# Shaping a minibinder against a DUF5753 protein

The target is a DUF5753 domain-containing protein from Streptomonospora nanhaiensis, or possibly one domain of it. Its site spans helices and neighboring strands and loops, mixing charged and nonpolar side chains.

Target sequence: MPDEWRDFIKLERSARCIRDRAGEVVPGLLQSPLYARTIYRRADRGAPDQRIEALVSARTDRLRHLREGTALCCVIDETILRRPIGSVDVMIDQLEHLQRLCSDPLIQVNIVPYDAPGRPVVQGAFRVMTLDAGRQVAHVDHCLGESVVSRLEDVQQCLTWFGELQSEALPPGASLDLIDRIRRELSDG

Starting binder, with 66 residues and three helices: NRRRDEALESFEFAYRLFKKNGSKKLLKLLDKAYKEFEYNDLSDEELDDMKFYLSSFVDRFISFFR

A model of the two together, with the target as the first chain:
């Protein structure tokens, strides 16, 4: 594999902690197969079903291949959970998937409420991975591709933003209550 | 080999997506991975790693452009 791709695989698989700030959709590691399938189909409506299912299968396998004991901490804006991806049923399925995943103590989800009073201005998706010996790297997507960021100043900036986002988010218990409330609202209609 | 077939489908998805929307840099990166995939007898573990890599690469791209 090319060095860039080997580094990405090594980073995710060797991380002891993954901090993930969602952008436009639920973080990939937390997506249900149905939610992921809907996104992939929208990206290429003409692709054969088997091609879509290969990507969905890879997505569902990815969480299981994290290093044992890895903590996954995700910050998700409430607006992401309310933005429709496909039908109401797709969204309900995704919300139930989040509820199931959060029974694992290694998976923490914090929801930033729509009306958070100190809402940070940070808009983009990013991830910070903590490796052995305290080494940290950031991963940032952009319109020309992706970047693995290891410059200390830039990683520290991402950690500062993540902390600010968490401080405006609901704690885990209240976040789960909000997820359940949104799910019930969609079910009622 | 089912794993190899799934990796190939993931390459085809990525190529179609990146030709439509991606940069020449992204296509060159995809070409390097494809050559490694084509010219090596990858183990089942290496095929799974390749599928994860392609899935994550595609996801990051799709998330940005949506």
């Amino acid at each position: 594999m090319p060095d860039e791709w080997r580094d990405f695989i090594k980073l995710e698989r060797s991380a002891r902690c993954i901090r993930d700030r969602a952008g436009e959709v639920v973080p990939g590691l937390l997506q249900s197969p149905l939610y992921a399938r809907t996104i992939y189909r929208r990206a290429d409506r003409g692709a054969p079903d088997q091609r879509i299912e290969a990507l969905v299968s890879a997505r569902t396998d990815r969480l299981r291949h994290l290093r044992e004991g890895t903590a996954l901490c995700c910050v998700i804006d409430e607006t992401i959970l309310r933005r429709p991806i496909g039908s109401v049923d797709v969204m309900i399925d995704q919300l139930e998937h989040l509820q199931r995943l959060c029974s694992d103590p290694l998976i923490q989800v914090n929801i930033v409420p729509y009306d958070a009073p100190g809402r940070p201005v940070v808009q983009g998706a990013f991830r910070v991975m903590t490796l052995d010996a305290g080494r940290q790297v950031a991963h940032v997507d952009h319109c020309l591709g992706e970047s693995v960021v290891s410059r200390l100043e830039d990683v520290q900036q991402c950690l500062t933003w993540f902390g600010e986002l968490q401080s405006e988010a609901l704690p885990p218990g209240a976040s789960l209550d909000l997820i359940d409330r949104i799910r019930r609202e969609l079910s009622d209609g | 080999n089912r794993r190899r077939d799934e990796a190939l489908e993931s390459f085809e998805f990525a190529y179609r997506l990146f030709k439509k929307n991606g940069s020449k840099k992204l296509l060159k990166l995809l070409d390097k991975a494809y050559k490694e995939f084509e010219y090596n007898d990858l183990s089942d573990e290496e095929l799974d790693d390749m599928k994860f890599y392609l899935s994550s690469f595609v996801d990051r791209f799709i998330s940005f452009f949506r």

All structures and binding effects here are computed, and however plausible, none has been measured. Each variant is compared with the parent sequence, the best design up to that point. Substitutions are always in the binder.

## Glu45 to Asn and Phe57 to Arg

Q: What happens when helix 3 takes Glu45 to Asn and Phe57 to Arg?

A: The pair is computed to be unfavorable. Glu45 forms a salt bridge with target Arg13, which neutral Asn cannot keep, while Phe57 has no consistent target contact. The variant cannot be placed reliably on the target, and neither substitution can be singled out.

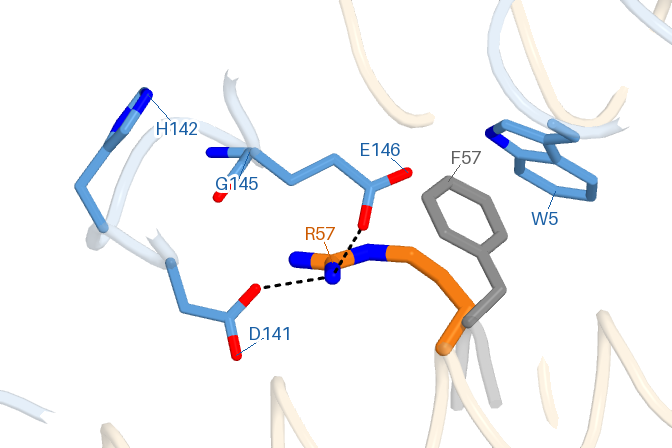
Phe57 to Arg, old side chain gray and new orange, with target Trp5, Asp141 and Glu146 in blue. Dashes in these pictures mark polar contacts in a single prediction; the text goes by what most predictions agree on, which may be fewer bonds.

## Ala33 to Ser

Q: How does Ala33 to Ser, in helix 2, fare?

A: It comes out behind in the prediction. Ala33 rests against target Trp5, and a hydroxyl may suit that aromatic surface poorly, though the variant yields no dependable bound structure to check.

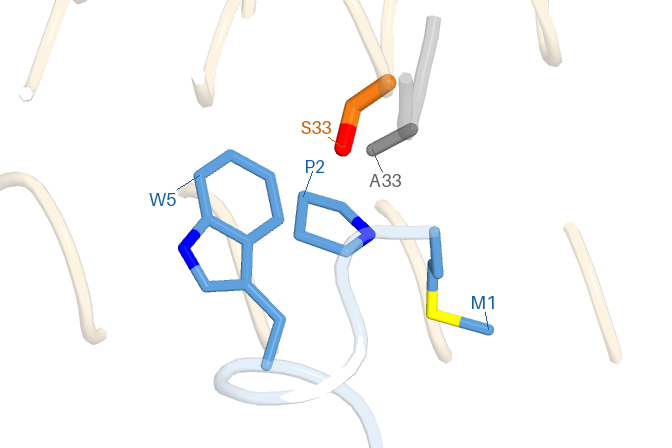
Ala33 to Ser, with target Met1, Pro2 and Trp5.

## Ser10 to Asp and Tyr53 to Phe

Q: What about Ser10 to Asp in helix 1 with Tyr53 to Phe in helix 3?

A: This variant is less likely to bind, by the model. Ser10 grazes target Ala54 and Leu55, while Tyr53 lies against target Trp5, Phe8 and Ile9. Phe keeps the ring, whereas Asp brings charge toward nonpolar neighbors. That could be costly, but the variant's placement is uncertain.

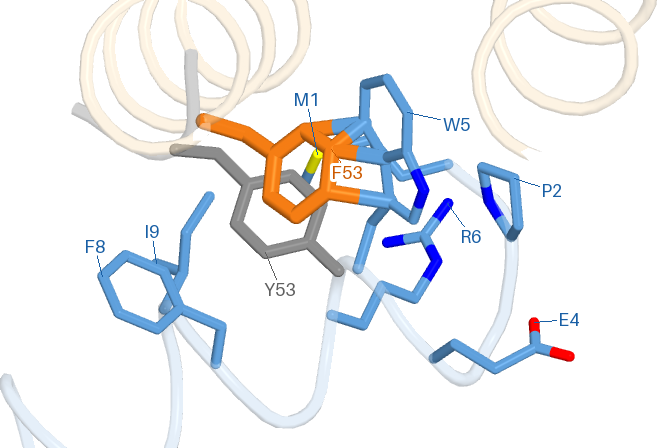
Tyr53 to Phe, with target Trp5, Phe8 and Ile9.

## Glu9 to Gln and Lys25 to Glu

Q: What follows from Glu9 to Gln in helix 1 and Lys25 to Glu in helix 2?

A: The pair is computed to be favorable, and both enter the parent sequence. Gln9 replaces a salt bridge to target Arg51 with a hydrogen bond, loses a hydrogen bond to target Gln50, and adds packing against target Ala54. Position 25 has no consistent target contact either way. The contacts do not reveal which substitution helps.

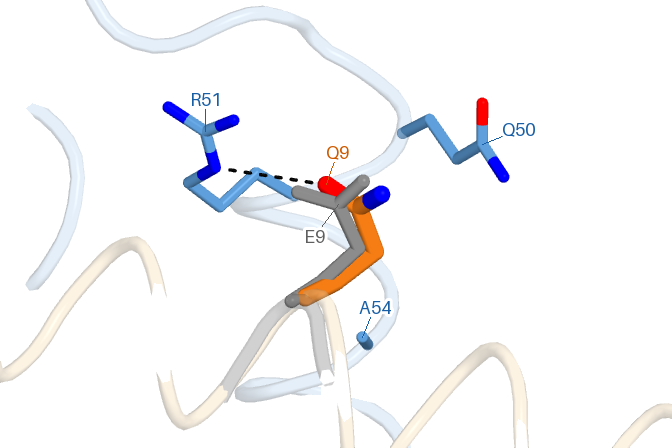
Glu9 to Gln, with target Gln50, Arg51 and Ala54.

## Glu12 to Arg

Q: Does Glu12 to Arg, a charge reversal in helix 1, matter?

A: The prediction is about level, so Glu12 stays. Both side chains touch target Arg51. Arg brings like charges together, perhaps tolerated because flexible side chains can turn their tips toward water.

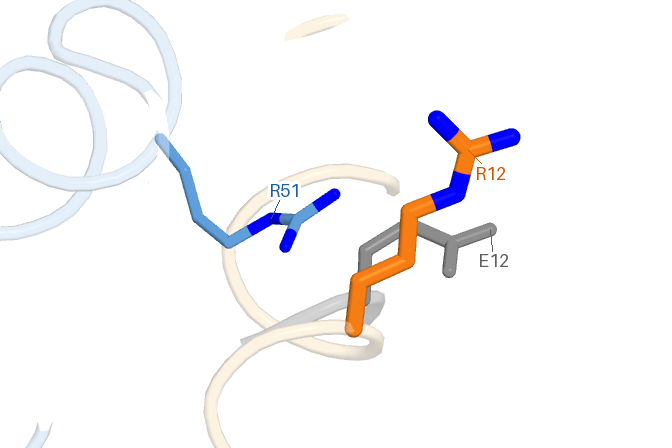
Glu12 to Arg, with target Arg51.

## Glu36 to Asp

Q: What does Glu36 to Asp, in helix 2, do?

A: It is computed to be about neutral and is not kept. The shorter acid still touches target Met1 and hydrogen-bonds to its backbone. The salt bridge to target Arg6 disappears, suggesting that it contributes little.

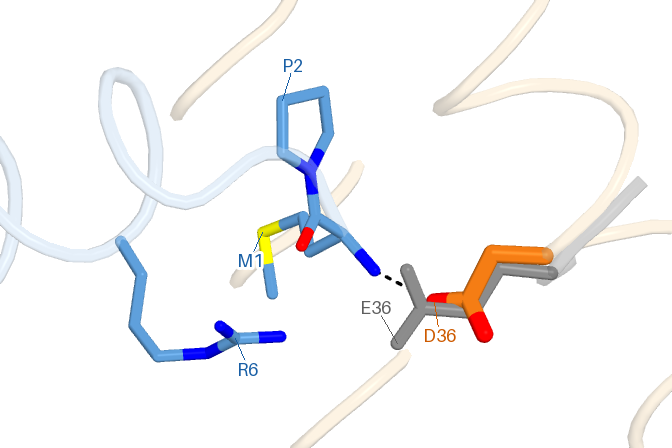
Glu36 to Asp, with target Met1, Pro2 and Arg6.

## Lys51 to Arg

Q: How does Lys51 to Arg, in helix 3, compare?

A: It comes out ahead in the prediction and is carried forward. Lys only packs against target Ala58. Arg keeps that contact and adds a hydrogen bond to target Ser57 and a salt bridge to target Asp61. Its broad guanidinium group can engage several partners, probably explaining the gain, although contacts also shift elsewhere.

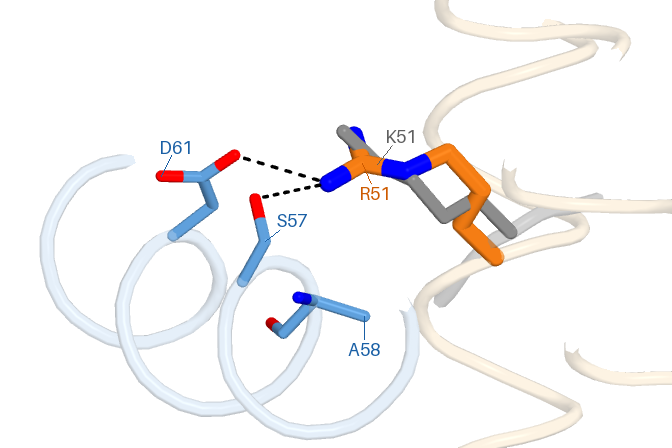
Lys51 to Arg, with target Ser57, Ala58 and Asp61.

## Gln9 to Leu

Q: What is the effect of Gln9 to Leu in helix 1?

A: Binding is about as likely, by the model, and Gln9 stays. Leu gives up the hydrogen bond to target Arg51 but lies against target Gln50, Arg51 and Ala54. Nonpolar contact apparently serves about as well here.

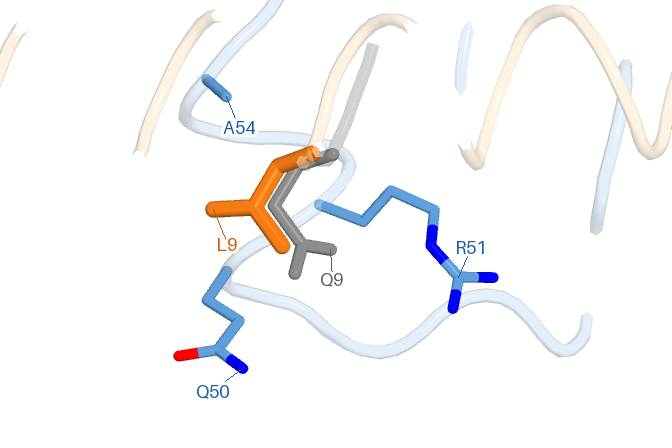
Gln9 to Leu, with target Gln50, Arg51 and Ala54.

## Ser63 to Thr

Q: Where does Ser63 to Thr, in helix 3, leave the design?

A: It draws roughly level in the prediction and is set aside. Ser only brushes target Glu24, and Thr has no persistent partner, so little seems at stake. New contacts elsewhere, including binder Phe57 against target Trp5, bring no clear benefit.

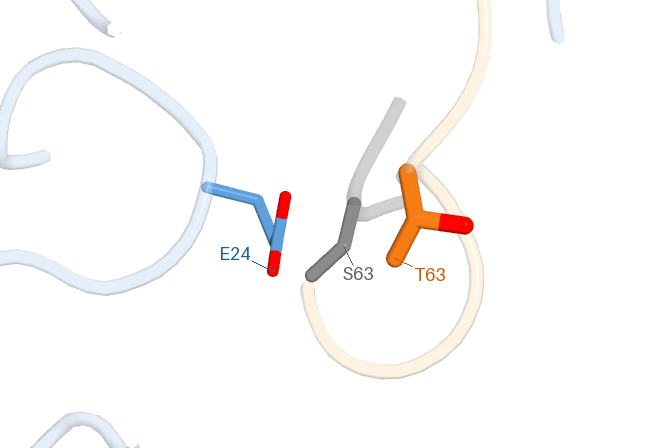
Ser63 to Thr, with target Glu24.

## Arg66 to Ile

Q: What happens with Arg66 to Ile at the binder's C-terminus?

A: It is computed to be strongly favorable and joins the parent sequence. Arg66 makes only glancing contact with target Arg42, whereas Ile settles against target Ile39, Arg42 and Ala43. The likely benefit is covering nonpolar surface while removing a positive charge near target arginines.

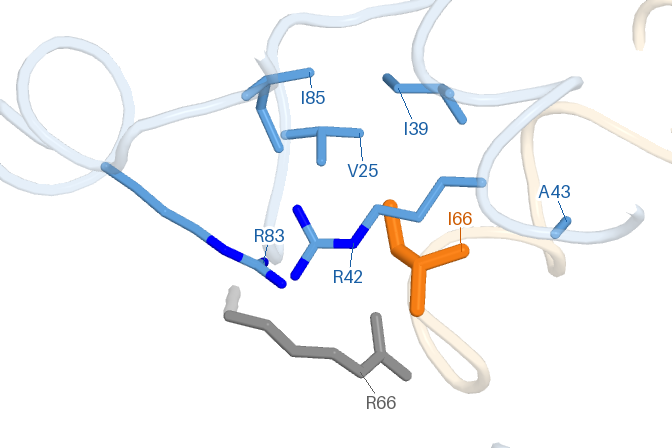
Arg66 to Ile, the old binder overlaid on the new pose, with target Ile39, Arg42, Ala43 and Arg83.

## Tyr53 to Trp and Asp59 to Tyr

Q: How do Tyr53 to Trp and Asp59 to Tyr fare together in helix 3?

A: They come out far behind in the prediction. Trp53 keeps target Phe8 but exchanges target Ile9 for Glu4, Trp5 and a hydrogen bond to Glu146. Tyr59 gains packing and a hydrogen bond to target Gln31, but loses Asp59's salt bridge to target Arg62 and hydrogen bond to target Tyr40. The added bulk may not repay those polar links, though either substitution could be responsible.

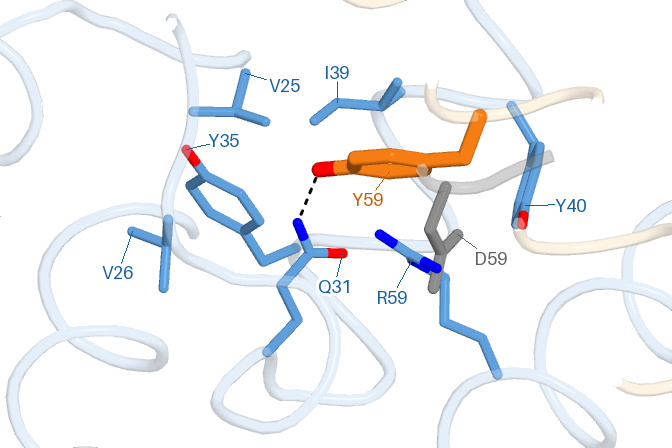
Asp59 to Tyr, with target Val25, Gln31, Ile39, Tyr40 and Arg59.

## Glu36 to Gln

Q: Does Glu36 to Gln, in helix 2, make a difference?

A: The computed result hardly moves, so Glu36 remains. Both residues touch target Trp5, and Gln also reaches target Met1. Together with the Asp variant, this suggests that neither exact length nor charge is critical here.

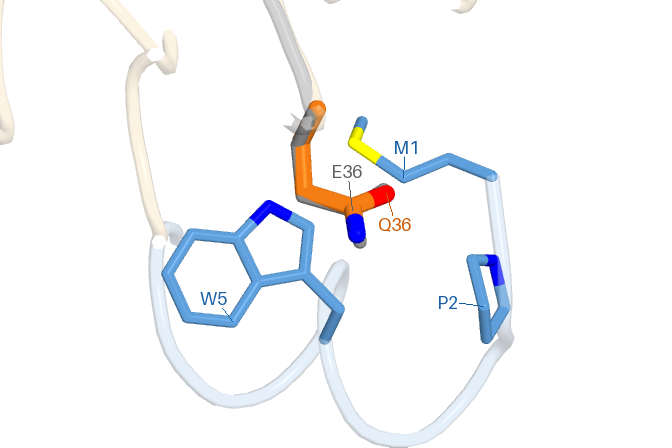
Glu36 to Gln, with target Met1, Pro2 and Trp5.

## Tyr53 to Phe

Q: What does Tyr53 to Phe do alone?

A: It is computed to be about neutral and is not adopted. Either ring sits against target Phe8 and Ile9, so the hydroxyl seems dispensable. This points to Ser10 to Asp as the liability in the earlier pair, although the parent sequence has since changed.

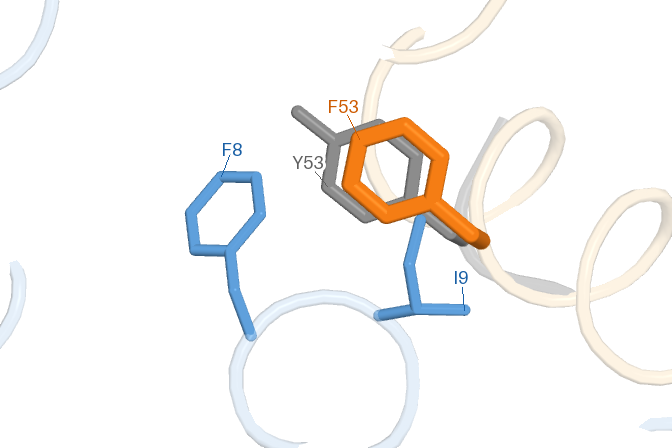
Tyr53 to Phe, with target Phe8 and Ile9.

## Phe13 to Glu and Arg51 to Glu

Q: What about Phe13 to Glu in helix 1 with Arg51 to Glu in helix 3?

A: By the model, this variant is far less likely to bind. It removes the ring that nestles among target Tyr40, Arg51, Ile52 and Leu55, and turns binder Arg51 into an acid that could repel target Asp61. Both may hurt, but no reliable complex emerges to show how.

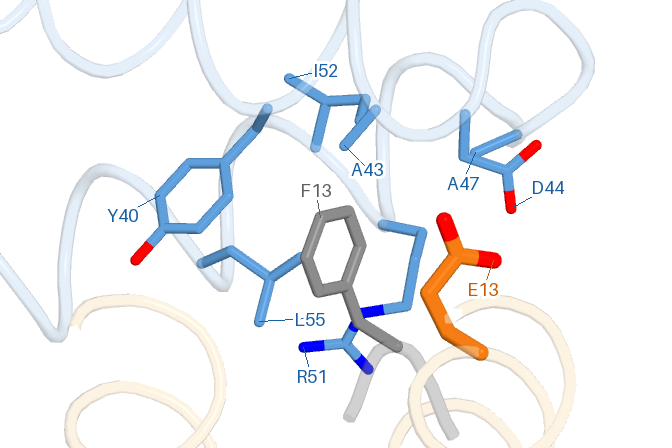
Phe13 to Glu, with target Tyr40, Arg51, Ile52 and Leu55.

## Phe13 to Tyr and Leu26 to Tyr

Q: How do Phe13 to Tyr in helix 1 and Leu26 to Tyr in helix 2 turn out?

A: The pair is computed to be strongly unfavorable. Tyr13 retains Phe's partners and hydrogen-bonds to the backbone of target Tyr40. Tyr26 keeps Leu's contact with target Gly145 and hydrogen-bonds to the backbone of target His142 and Gly145. These gains do not explain the result. Elsewhere, binder Arg60 loses its hydrogen bond to target His139, and binder Phe61 loses contact with target Asp141 and Gly145, so the larger side chains may disturb how helix 3 sits.

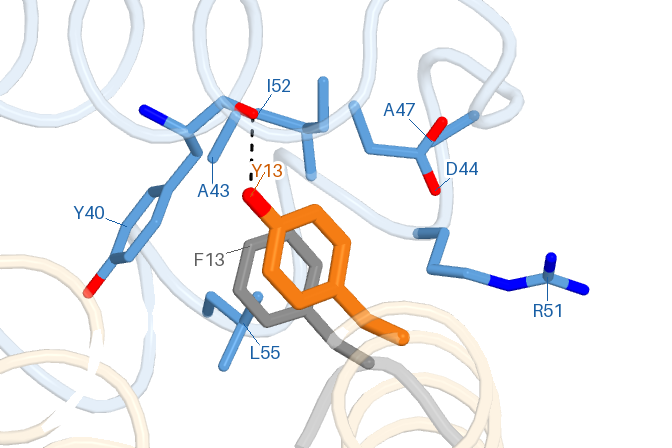
Phe13 to Tyr, with target Tyr40, Asp44, Arg51, Ile52 and Leu55.

## What this target wants

The best design combines Glu9 to Gln, Lys25 to Glu, Lys51 to Arg and Arg66 to Ile. It comes out far ahead of the start in the prediction, with a confidently modelled interface.

Final sequence: NRRRDEALQSFEFAYRLFKKNGSKELLKLLDKAYKEFEYNDLSDEELDDMRFYLSSFVDRFISFFI

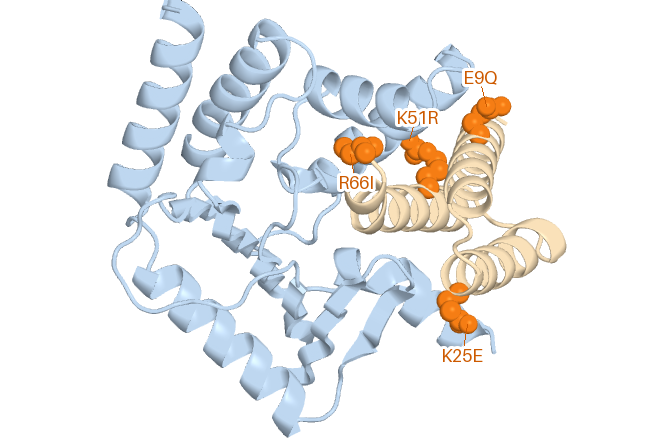
The final complex, target pale blue and binder pale orange, with side chains that differ from the start as orange spheres.

The predictions favor an interface carried mainly by binder helix 3. The clearest preferences are nonpolar Ile66 against target Ile39, Arg42 and Ala43, and binder Arg51 reaching target Ser57 and Asp61. Paired substitutions give less direct support for keeping Phe13 in its largely nonpolar patch and Asp59 beside target Tyr40 and Arg62. Binder position 53 accepts Tyr or Phe, while positions 9, 12, 36 and 63 tolerate the single substitutions tried.

The predictions argue against polar Ser at binder position 33 and, less certainly, against acids at 10, 13 and 51. They also discourage the enlarged aromatic pairs tried here, which gain new contacts while giving up existing ones along helix 3.